# Substitutions in a nanobody against a DUF5655 protein

Target, a DUF5655 domain-containing protein from Micrococcales (possibly a single domain of it): MVQATWDEFTAGFDERDLALIGAFRAAATALPDVTEHVHRTEVQYKVVRVFTSAYVKSHWLEVAVDLLREVEHPLLKQAFPTTKRVITHRFTLASPDQVSEIAELMREARDTVGPGTR

Starting nanobody (VHH): QVQLVESGGGLVQAGDSLTLSCAASGRTDDIAAIGWFRQHPGKEREFVASIKWLDGNTYYADSVKGRFTISRDDVKNMVYLQMNSLKPEDTAVYYCAASDGHGSSSDESYYDYWGQGTQVTVSS

The predicted pose of the binder on its target:
Amino acid sequence: MVQATWDEFTAGFDERDLALIGAFRAAATALPDVTEHVHRTEVQYKVVRVFTSAYVKSHWLEVAVDLLREVEHPLLKQAFPTTKRVITHRFTLASPDQVSEIAELMREARDTVGPGTR
Amino acid sequence: QVQLVESGGGLVQAGDSLTLSCAASGRTDDIAAIGWFRQHPGKEREFVASIKWLDGNTYYADSVKGRFTISRDDVKNMVYLQMNSLKPEDTAVYYCAASDGHGSSSDESYYDYWGQGTQVTVSS
Repeated sequence: MVQATWDEFTAGFDERDLALIGAFRAAATALPDVTEHVHRTEVQYKVVRVFTSAYVKSHWLEVAVDLLREVEHPLLKQAFPTTKRVITHRFTLASPDQVSEIAELMREARDTVGPGTR
Repeated sequence: QVQLVESGGGLVQAGDSLTLSCAASGRTDDIAAIGWFRQHPGKEREFVASIKWLDGNTYYADSVKGRFTISRDDVKNMVYLQMNSLKPEDTAVYYCAASDGHGSSSDESYYDYWGQGTQVTVSS
């Protein structure tokens, strides 16, 4: 498994990129019993399995949130099934403030998907 | 939690065929994809092939397209890598990996669980 440091992952990020990913990190690490898994191309959060992840592309924050249901949301870019039960939702965020708009979905993901499906 | 065991590696001659197997156990319902990676001596691990569990779609590195085929047995929770027309350049340790489904299936950060690897050696 290839892991990276936070500095390696954020290499080349400007101040806007850092603010975006930093807000996501704060929201994710505030959730109970999560572990942070940093890679060169993205950061992931898991309990037993990954339930949310993010990367920066073209100065926008791309966030994946796994749910056991399909939801609609103004920031939703797409949703697609990844397993028989899990639907991955991809959000595109333009500002750090928008992380709070998906924070409850991130908590739902942690609670319902993070422990692993039975 | 998800366990992967590779088998089927060995020593073969250029032009031969070989089939690698990957047995998945544990929370196999959580698996979104399984992939094969390989690591040449002194090199970084590189993508070989992947298969999405839900729809069966397959993806291949350019260096193996047309020679390698990935397939699955959903009932047995097995994934196979059929390697045809093997070349000395295919010599590597081959790793099976499984993913929860975040990211690109050709990127190793997509994969959360890894097997121990199996050696494939192709002599000229």

The site on the target combined strands, bearing His39, Ser53, Ala64 and Asp66, with loops around Arg49, Thr82 to Arg85, and Thr117. The binder's CDR1 and CDR2 lay mainly against the loops, while CDR3 reached across the strands. Numbering is sequential along each chain and follows no antibody scheme.

All structures here were computed, and every effect on binding is a prediction drawn from them, not a measurement. Each design was compared with the parent sequence, meaning the best design up to that point.

## 1. S109Y

S109Y replaced a small CDR3 serine that packed against the target's His39. With this substitution, the binder's predicted affinity fell. The variant could not be placed on the target with confidence, so no contacts could be assigned to Tyr109. A bulky ring may have been a poor substitute for serine beside His39. The parent sequence was kept.

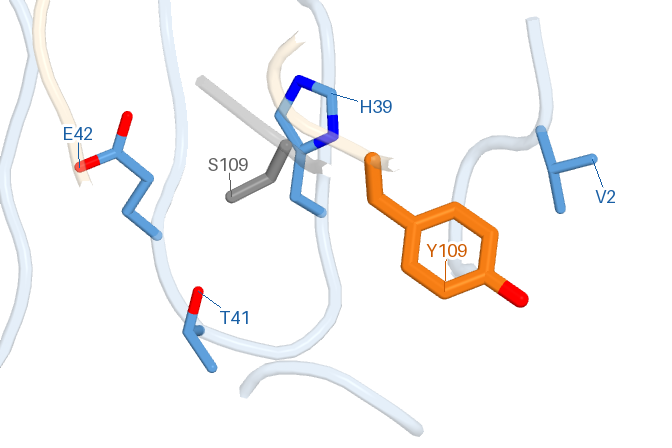
S109Y is shown near the target's Val2, His39, Thr41 and Glu42, with the old side chain in gray, the new one in orange and target residues in blue. Throughout, dashed lines are the polar contacts of just the one model drawn; the text counts only contacts that most of the models share.

## 2. I31L

The binder's Ile31, in CDR1, only grazed the target's Thr83. When I31L was put into the binder, predicted affinity dropped. Leu31 brushed Thr82 and Thr83, and such marginal contacts did not explain the loss. Isoleucine branches closer to the backbone than leucine does, which may have mattered for the shape of the loop. Ile31 stayed.

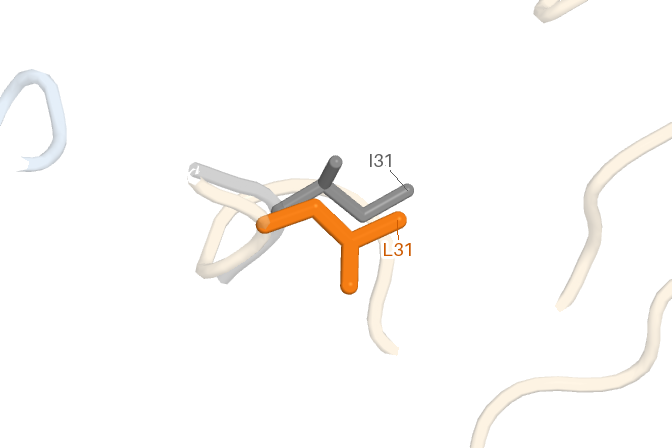
I31L is shown with no target residue close enough to be drawn.

## 3. D30G

D30G removed the side chain of a CDR1 aspartate that packed against the target's Arg49, Gly116 and Thr117 and hydrogen-bonded to Thr117. For predicted binding, the substitution was very harmful, and no reliable pose emerged. Glycine gave up both the hydrogen-bonding group and a negative charge near an arginine, and it may also have loosened the loop. This design alone could not separate those effects, and it was dropped.

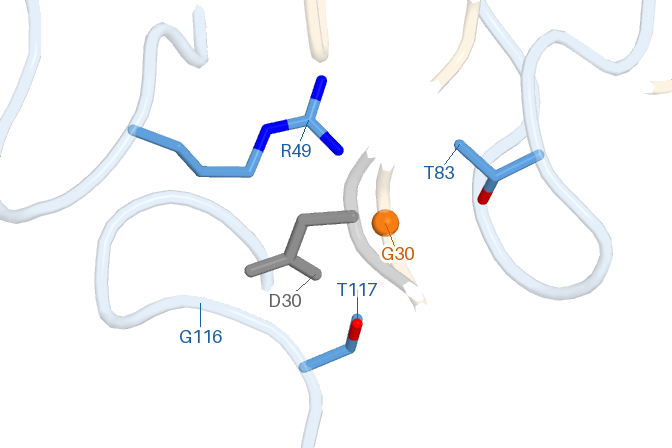
D30G, laid onto the earlier design's pose, is shown with the target's Arg49, Thr83, Gly116 and Thr117.

## 4. D30S

D30S put a short, neutral hydroxyl side chain in place of the same aspartate, beside the target's Arg49 and Thr117. For the binder carrying it, the modeled association was strongly disfavored relative to the parent sequence. The binding pose was again uncertain. Serine is less flexible than glycine and can form hydrogen bonds, so the aspartate's charge or reach seemed the likelier requirement. Asp30 was retained.

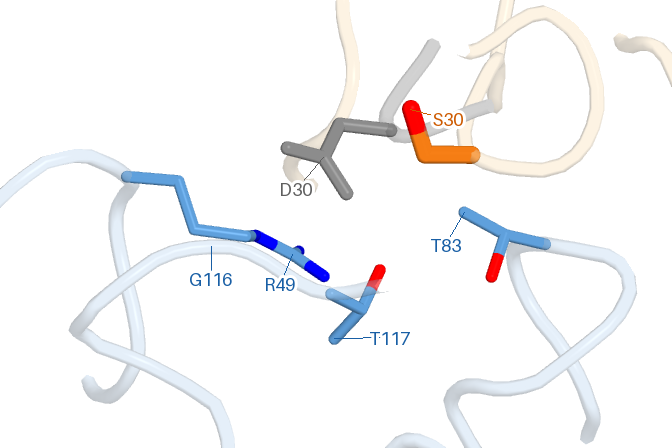
D30S is shown with the target's Arg49, Thr83, Gly116 and Thr117.

## 5. D107E

D107E lengthened an acidic CDR3 side chain that made only glancing contact with the target's Thr41. When it was modeled, the stability of the complex was essentially unaffected. Glu107 formed no lasting contact with the target. The position probably lay at the edge of the interface, where either acid could face solvent. The substitution was not carried forward.

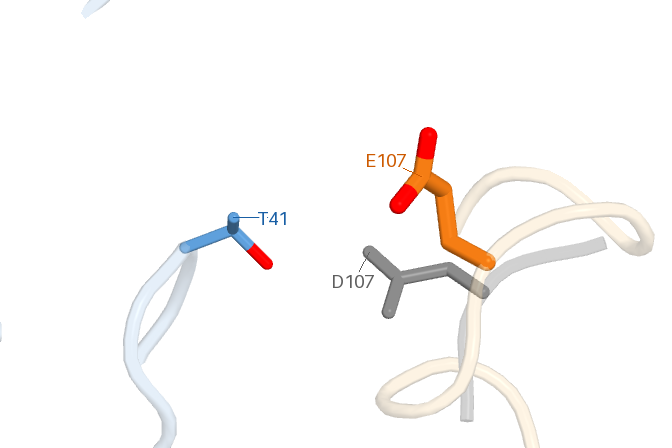
D107E is shown with the target's Thr41.

## 6. D30Q

D30Q placed a longer, neutral amide where the binder's Asp30 had met the target's Arg49, Gly116 and Thr117. Set against the parent sequence, this variant was predicted to be a far weaker binder. Its position on the target could not be settled either. Glycine, serine and glutamine differ widely in size, yet all lack a negative charge, which suggested that the carboxylate mattered on this arginine-bearing surface. Aspartate's exact shape could also have contributed, since glutamate was not tried. The parent sequence stood.

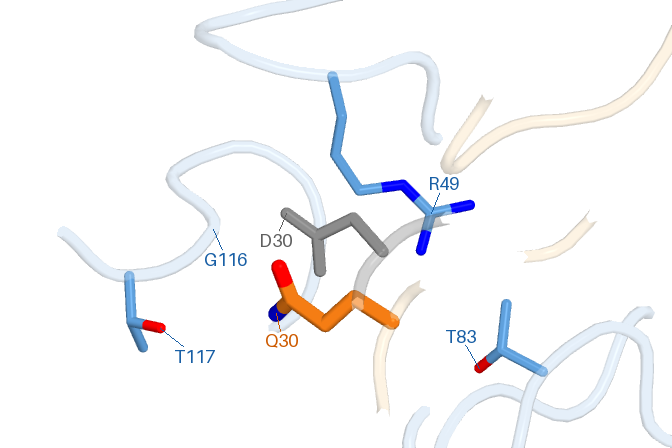
D30Q is shown with the target's Arg49, Thr83, Gly116 and Thr117.

## 7. D100N

The binder's Asp100, in CDR3, packed against the target's Arg49 and hydrogen-bonded to it through its own backbone. It also bonded to the backbone of Val50. With the binder modified by D100N, predicted affinity held about steady. Asn100 kept both interactions with Arg49 but lost the bond to Val50, and the binder's Ala32 no longer packed on the target's Thr82. The charge here appeared dispensable, perhaps because a backbone hydrogen bond does not require it. The parent sequence was unchanged.

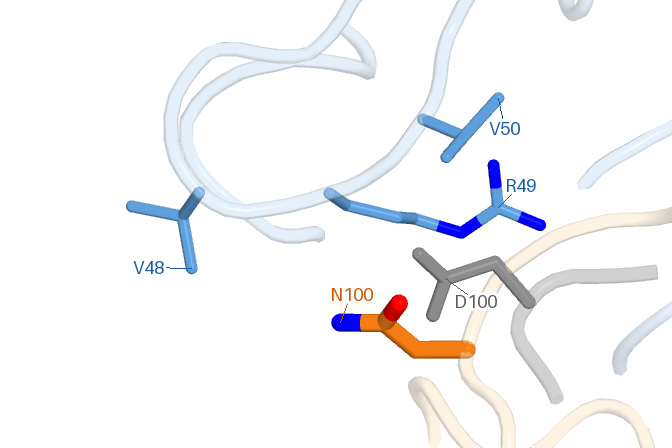
D100N is shown with the target's Val48, Arg49 and Val50.

## 8. D100Q

D100Q exchanged the same aspartate, beside the target's Arg49 and Val50, for a longer amide. When it was introduced, predicted affinity stayed about level. Gln100 retained only the backbone hydrogen bond to Arg49. Elsewhere, the binder's Arg27 gained packing on the target's Arg118, while Ala32 lost its contact with Thr82. That backbone bond persisted with aspartate, asparagine and glutamine alike, which probably explained the tolerance. Asp100 remained in place.

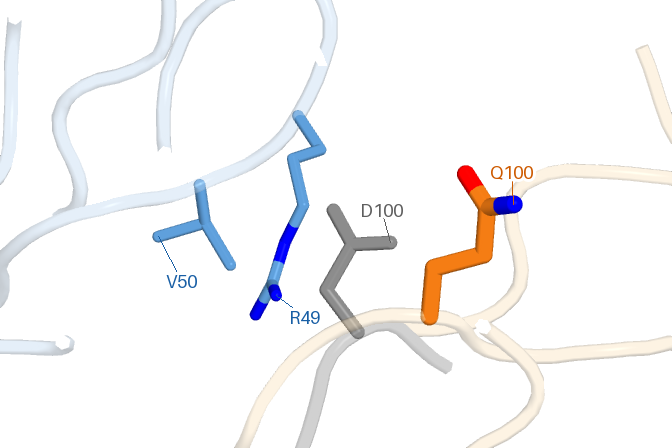
D100Q is shown with the target's Arg49 and Val50.

## 9. L54Y

L54Y put an aromatic ring in place of a CDR2 leucine that packed on the target's Pro81, Thr83 and Lys84. For predicted binding, the substitution was beneficial. Tyr54 lay against Phe80, Pro81 and Thr82, so the contact had moved toward the hydrophobic end of this segment. Aromatic rings pack well against both phenylalanine and proline, and tyrosine probably covered this patch better than leucine had. The design became the parent sequence.

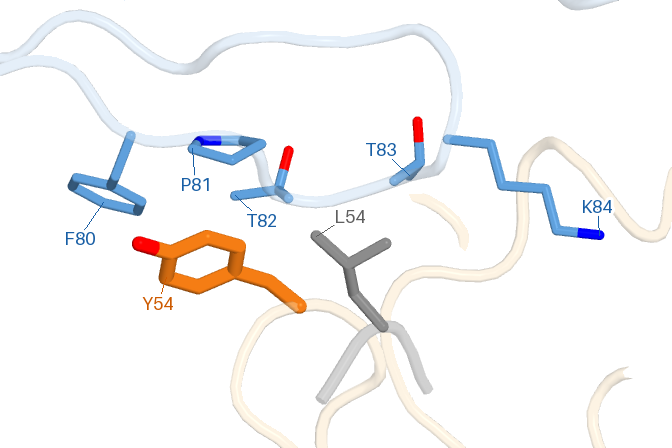
L54Y is shown with the target's Phe80, Pro81, Thr82, Thr83 and Lys84.

## 10. S109Y with Tyr54 present

S109Y was next made in the new parent sequence, where the binder's Ser109 packed on the target's Val2 and hydrogen-bonded to His39. For the binder carrying it, the modeled association was disfavored. This time contacts could be assigned: Tyr109 packed on Met1, Val2 and His39, but the hydrogen bond was gone. Tyrosine had fared worse in both backgrounds, suggesting that a small polar group suited His39 better than broader packing did. Ser109 was kept.

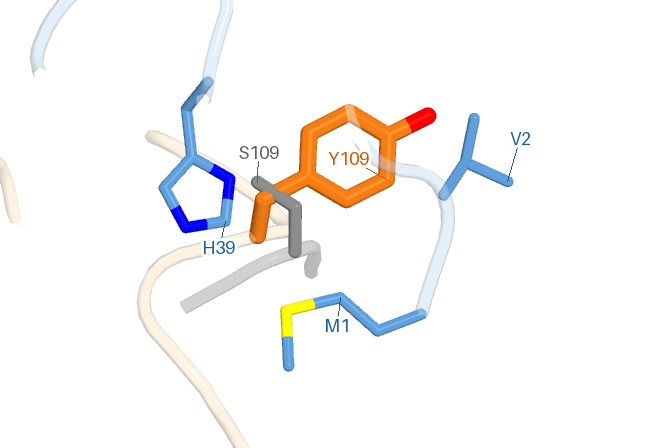
S109Y is shown with the target's Met1, Val2 and His39.

## 11. R27T

R27T shortened and neutralized a CDR1 arginine that, in this parent sequence, packed on the target's Thr117. When it was modeled, the complex was stabilized. Thr27 still packed on Thr117, while the binder's Asp30 lost its packing on that residue and His102 lost its packing on the target's Ser53. The contacts therefore did not account for the gain. Removing a flexible, positively charged side chain near the target's Arg118 may have eased repulsion. The design, carrying L54Y/R27T, became the parent sequence.

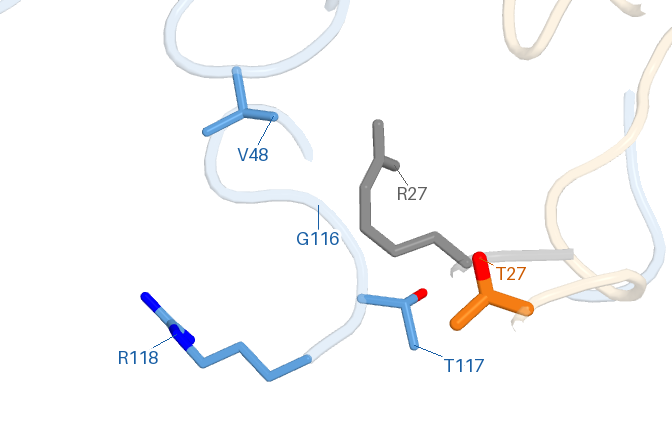
R27T is shown with the target's Val48, Gly116, Thr117 and Arg118.

## 12. Y110H

The binder's Tyr110, in CDR3, packed across the target's His39, Glu42 and Gln44 and hydrogen-bonded to Glu42. The Y110H variant, set against the parent sequence, was predicted to bind far more weakly. His110 packed on His39 and hydrogen-bonded to it, but no longer reached Glu42 or Gln44. The binder's His102 regained packing on the target's Ser53. The smaller ring was probably too short to span these strand residues, and the new contacts did not compensate. Tyr110 stayed.

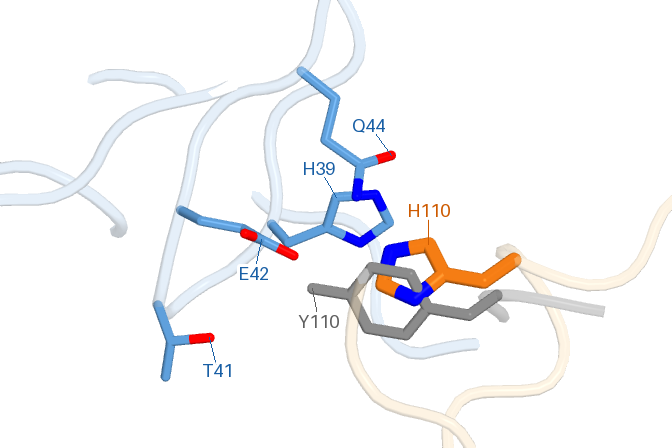
Y110H is shown with the target's His39, Thr41, Glu42 and Gln44.

## 13. Y110W

Y110W placed a larger ring system where the same tyrosine had met the target's His39, Glu42 and Gln44. With this substitution, predicted affinity fell sharply. Trp110 packed only on Glu42, without the hydrogen bond, and the binder's Ala32 lost contact with the target's Thr82. Both a smaller and a larger aromatic had now lost the Glu42 bond and the Gln44 packing, which pointed to a need for tyrosine's particular shape and hydroxyl. The design was set aside.

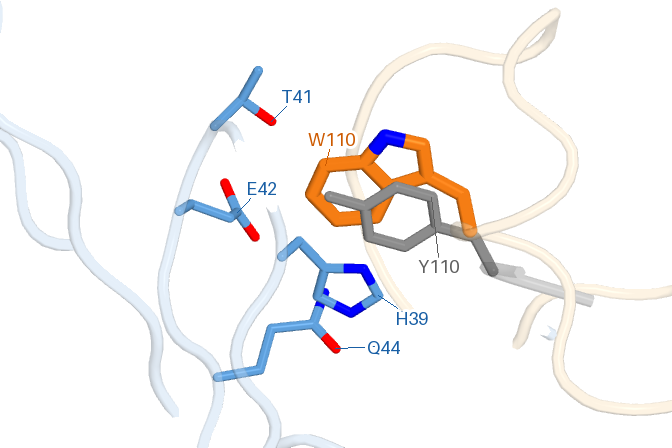
Y110W is shown with the target's His39, Thr41, Glu42 and Gln44.

## 14. G103R

The binder's Gly103, in CDR3, lay just within reach of the target's Glu42. When G103R was put into the binder, predicted affinity declined. Arg103 packed on Glu42 and formed a salt bridge with it. The neighboring His102, however, lost its hydrogen bonds to the target's Gln44 and Ser53 while gaining packing on Thr82. Farther away, the binder's Tyr54 left the target's Phe80, and Asp30 gained packing and a hydrogen bond to the backbone at Thr117. Fitting arginine into a glycine position probably disturbed CDR3 by more than the salt bridge repaid. Gly103 was retained.

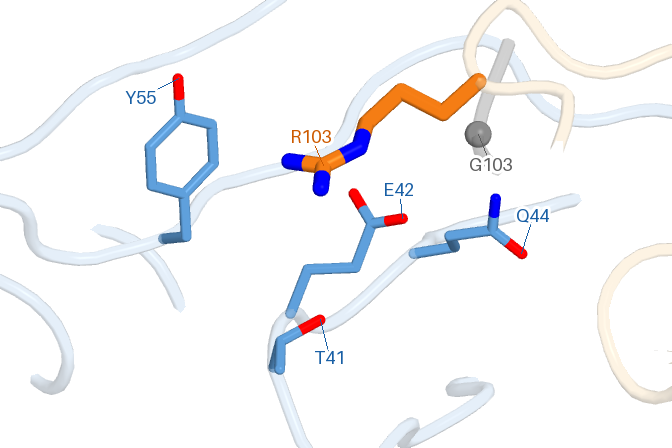
G103R is shown with the target's Thr41, Glu42, Gln44 and Tyr55.

## 15. A32T

A32T enlarged a CDR1 alanine that packed against the target's Thr82. For predicted binding, the substitution was very harmful. The binder shifted on the target, and Thr32 only skimmed Arg49, Thr82 and Thr83. The binder's Asp30 gained packing and a salt bridge with Arg49, along with a bond to the Thr117 backbone. However, Thr27 lost its packing on Thr117, and Asp29 lost both packing and a salt bridge with the target's Lys84. The Ala32 contact had lapsed at little cost in the position 100 variants, so the likelier problem was a branched side chain displacing CDR1. The parent sequence was kept.

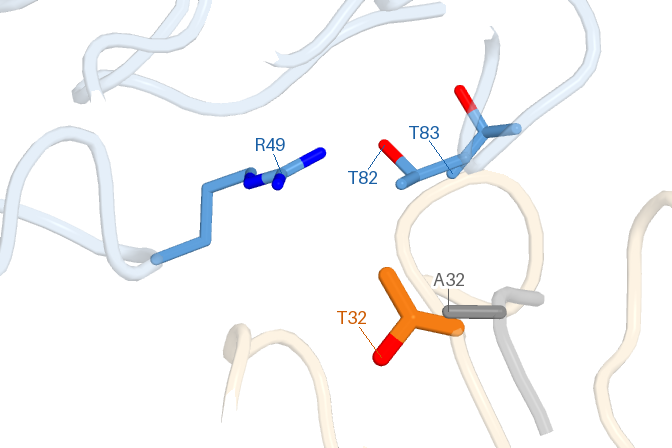
A32T is shown with the target's Arg49, Thr82 and Thr83.

## The best design

The best design carried R27T/L54Y: QVQLVESGGGLVQAGDSLTLSCAASGTTDDIAAIGWFRQHPGKEREFVASIKWYDGNTYYADSVKGRFTISRDDVKNMVYLQMNSLKPEDTAVYYCAASDGHGSSSDESYYDYWGQGTQVTVSS

It was predicted to bind far better than the starting nanobody, although its modeled interface was only moderately confident.

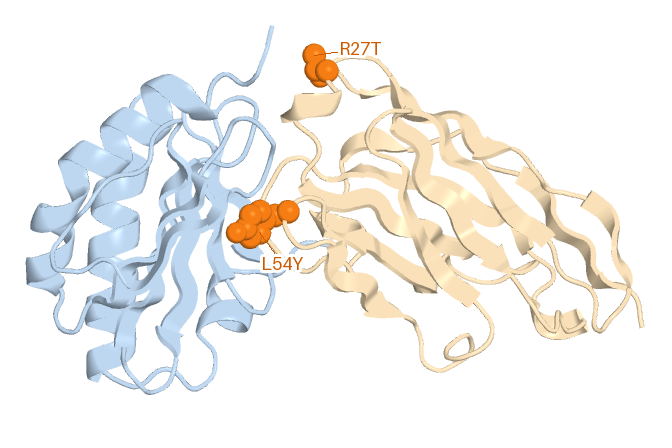
The whole final complex is shown with the target in pale blue, the binder in pale orange and the side chains that differ from the start as orange spheres.

## What the predictions favor for this target

Against the target's basic loops, the predictions favored an acidic, compact CDR1. In the final model, the binder's Asp30 formed a salt bridge with Arg85 and a hydrogen bond to Thr117, while Asp29 paired with Lys84. Threonine was preferred to arginine at binder position 27, isoleucine to leucine at 31, and alanine to threonine at 32. In CDR2, tyrosine at 54 suited the target's Phe80 and Pro81, and the adjacent Trp53 packed on Thr83 and Lys84.

On the strands, the predictions favored well-placed polar groups from CDR3. Tyr110 spanned the target's His39, Glu42 and Gln44, and the small Ser109 bonded to His39. His102 hydrogen-bonded to the target's Gln44, Ser53 and Asp66, and Asp112 paired with Lys46, although neither binder residue was varied. Position 100, which bonded to Arg49 through its backbone, tolerated amides, and position 107 accepted either acid.

The models argued against neutral residues at binder position 30, other rings at 110, and added bulk at 32, 103 or 109. A new salt bridge or wider packing did not improve predicted binding when established contacts were lost along with it.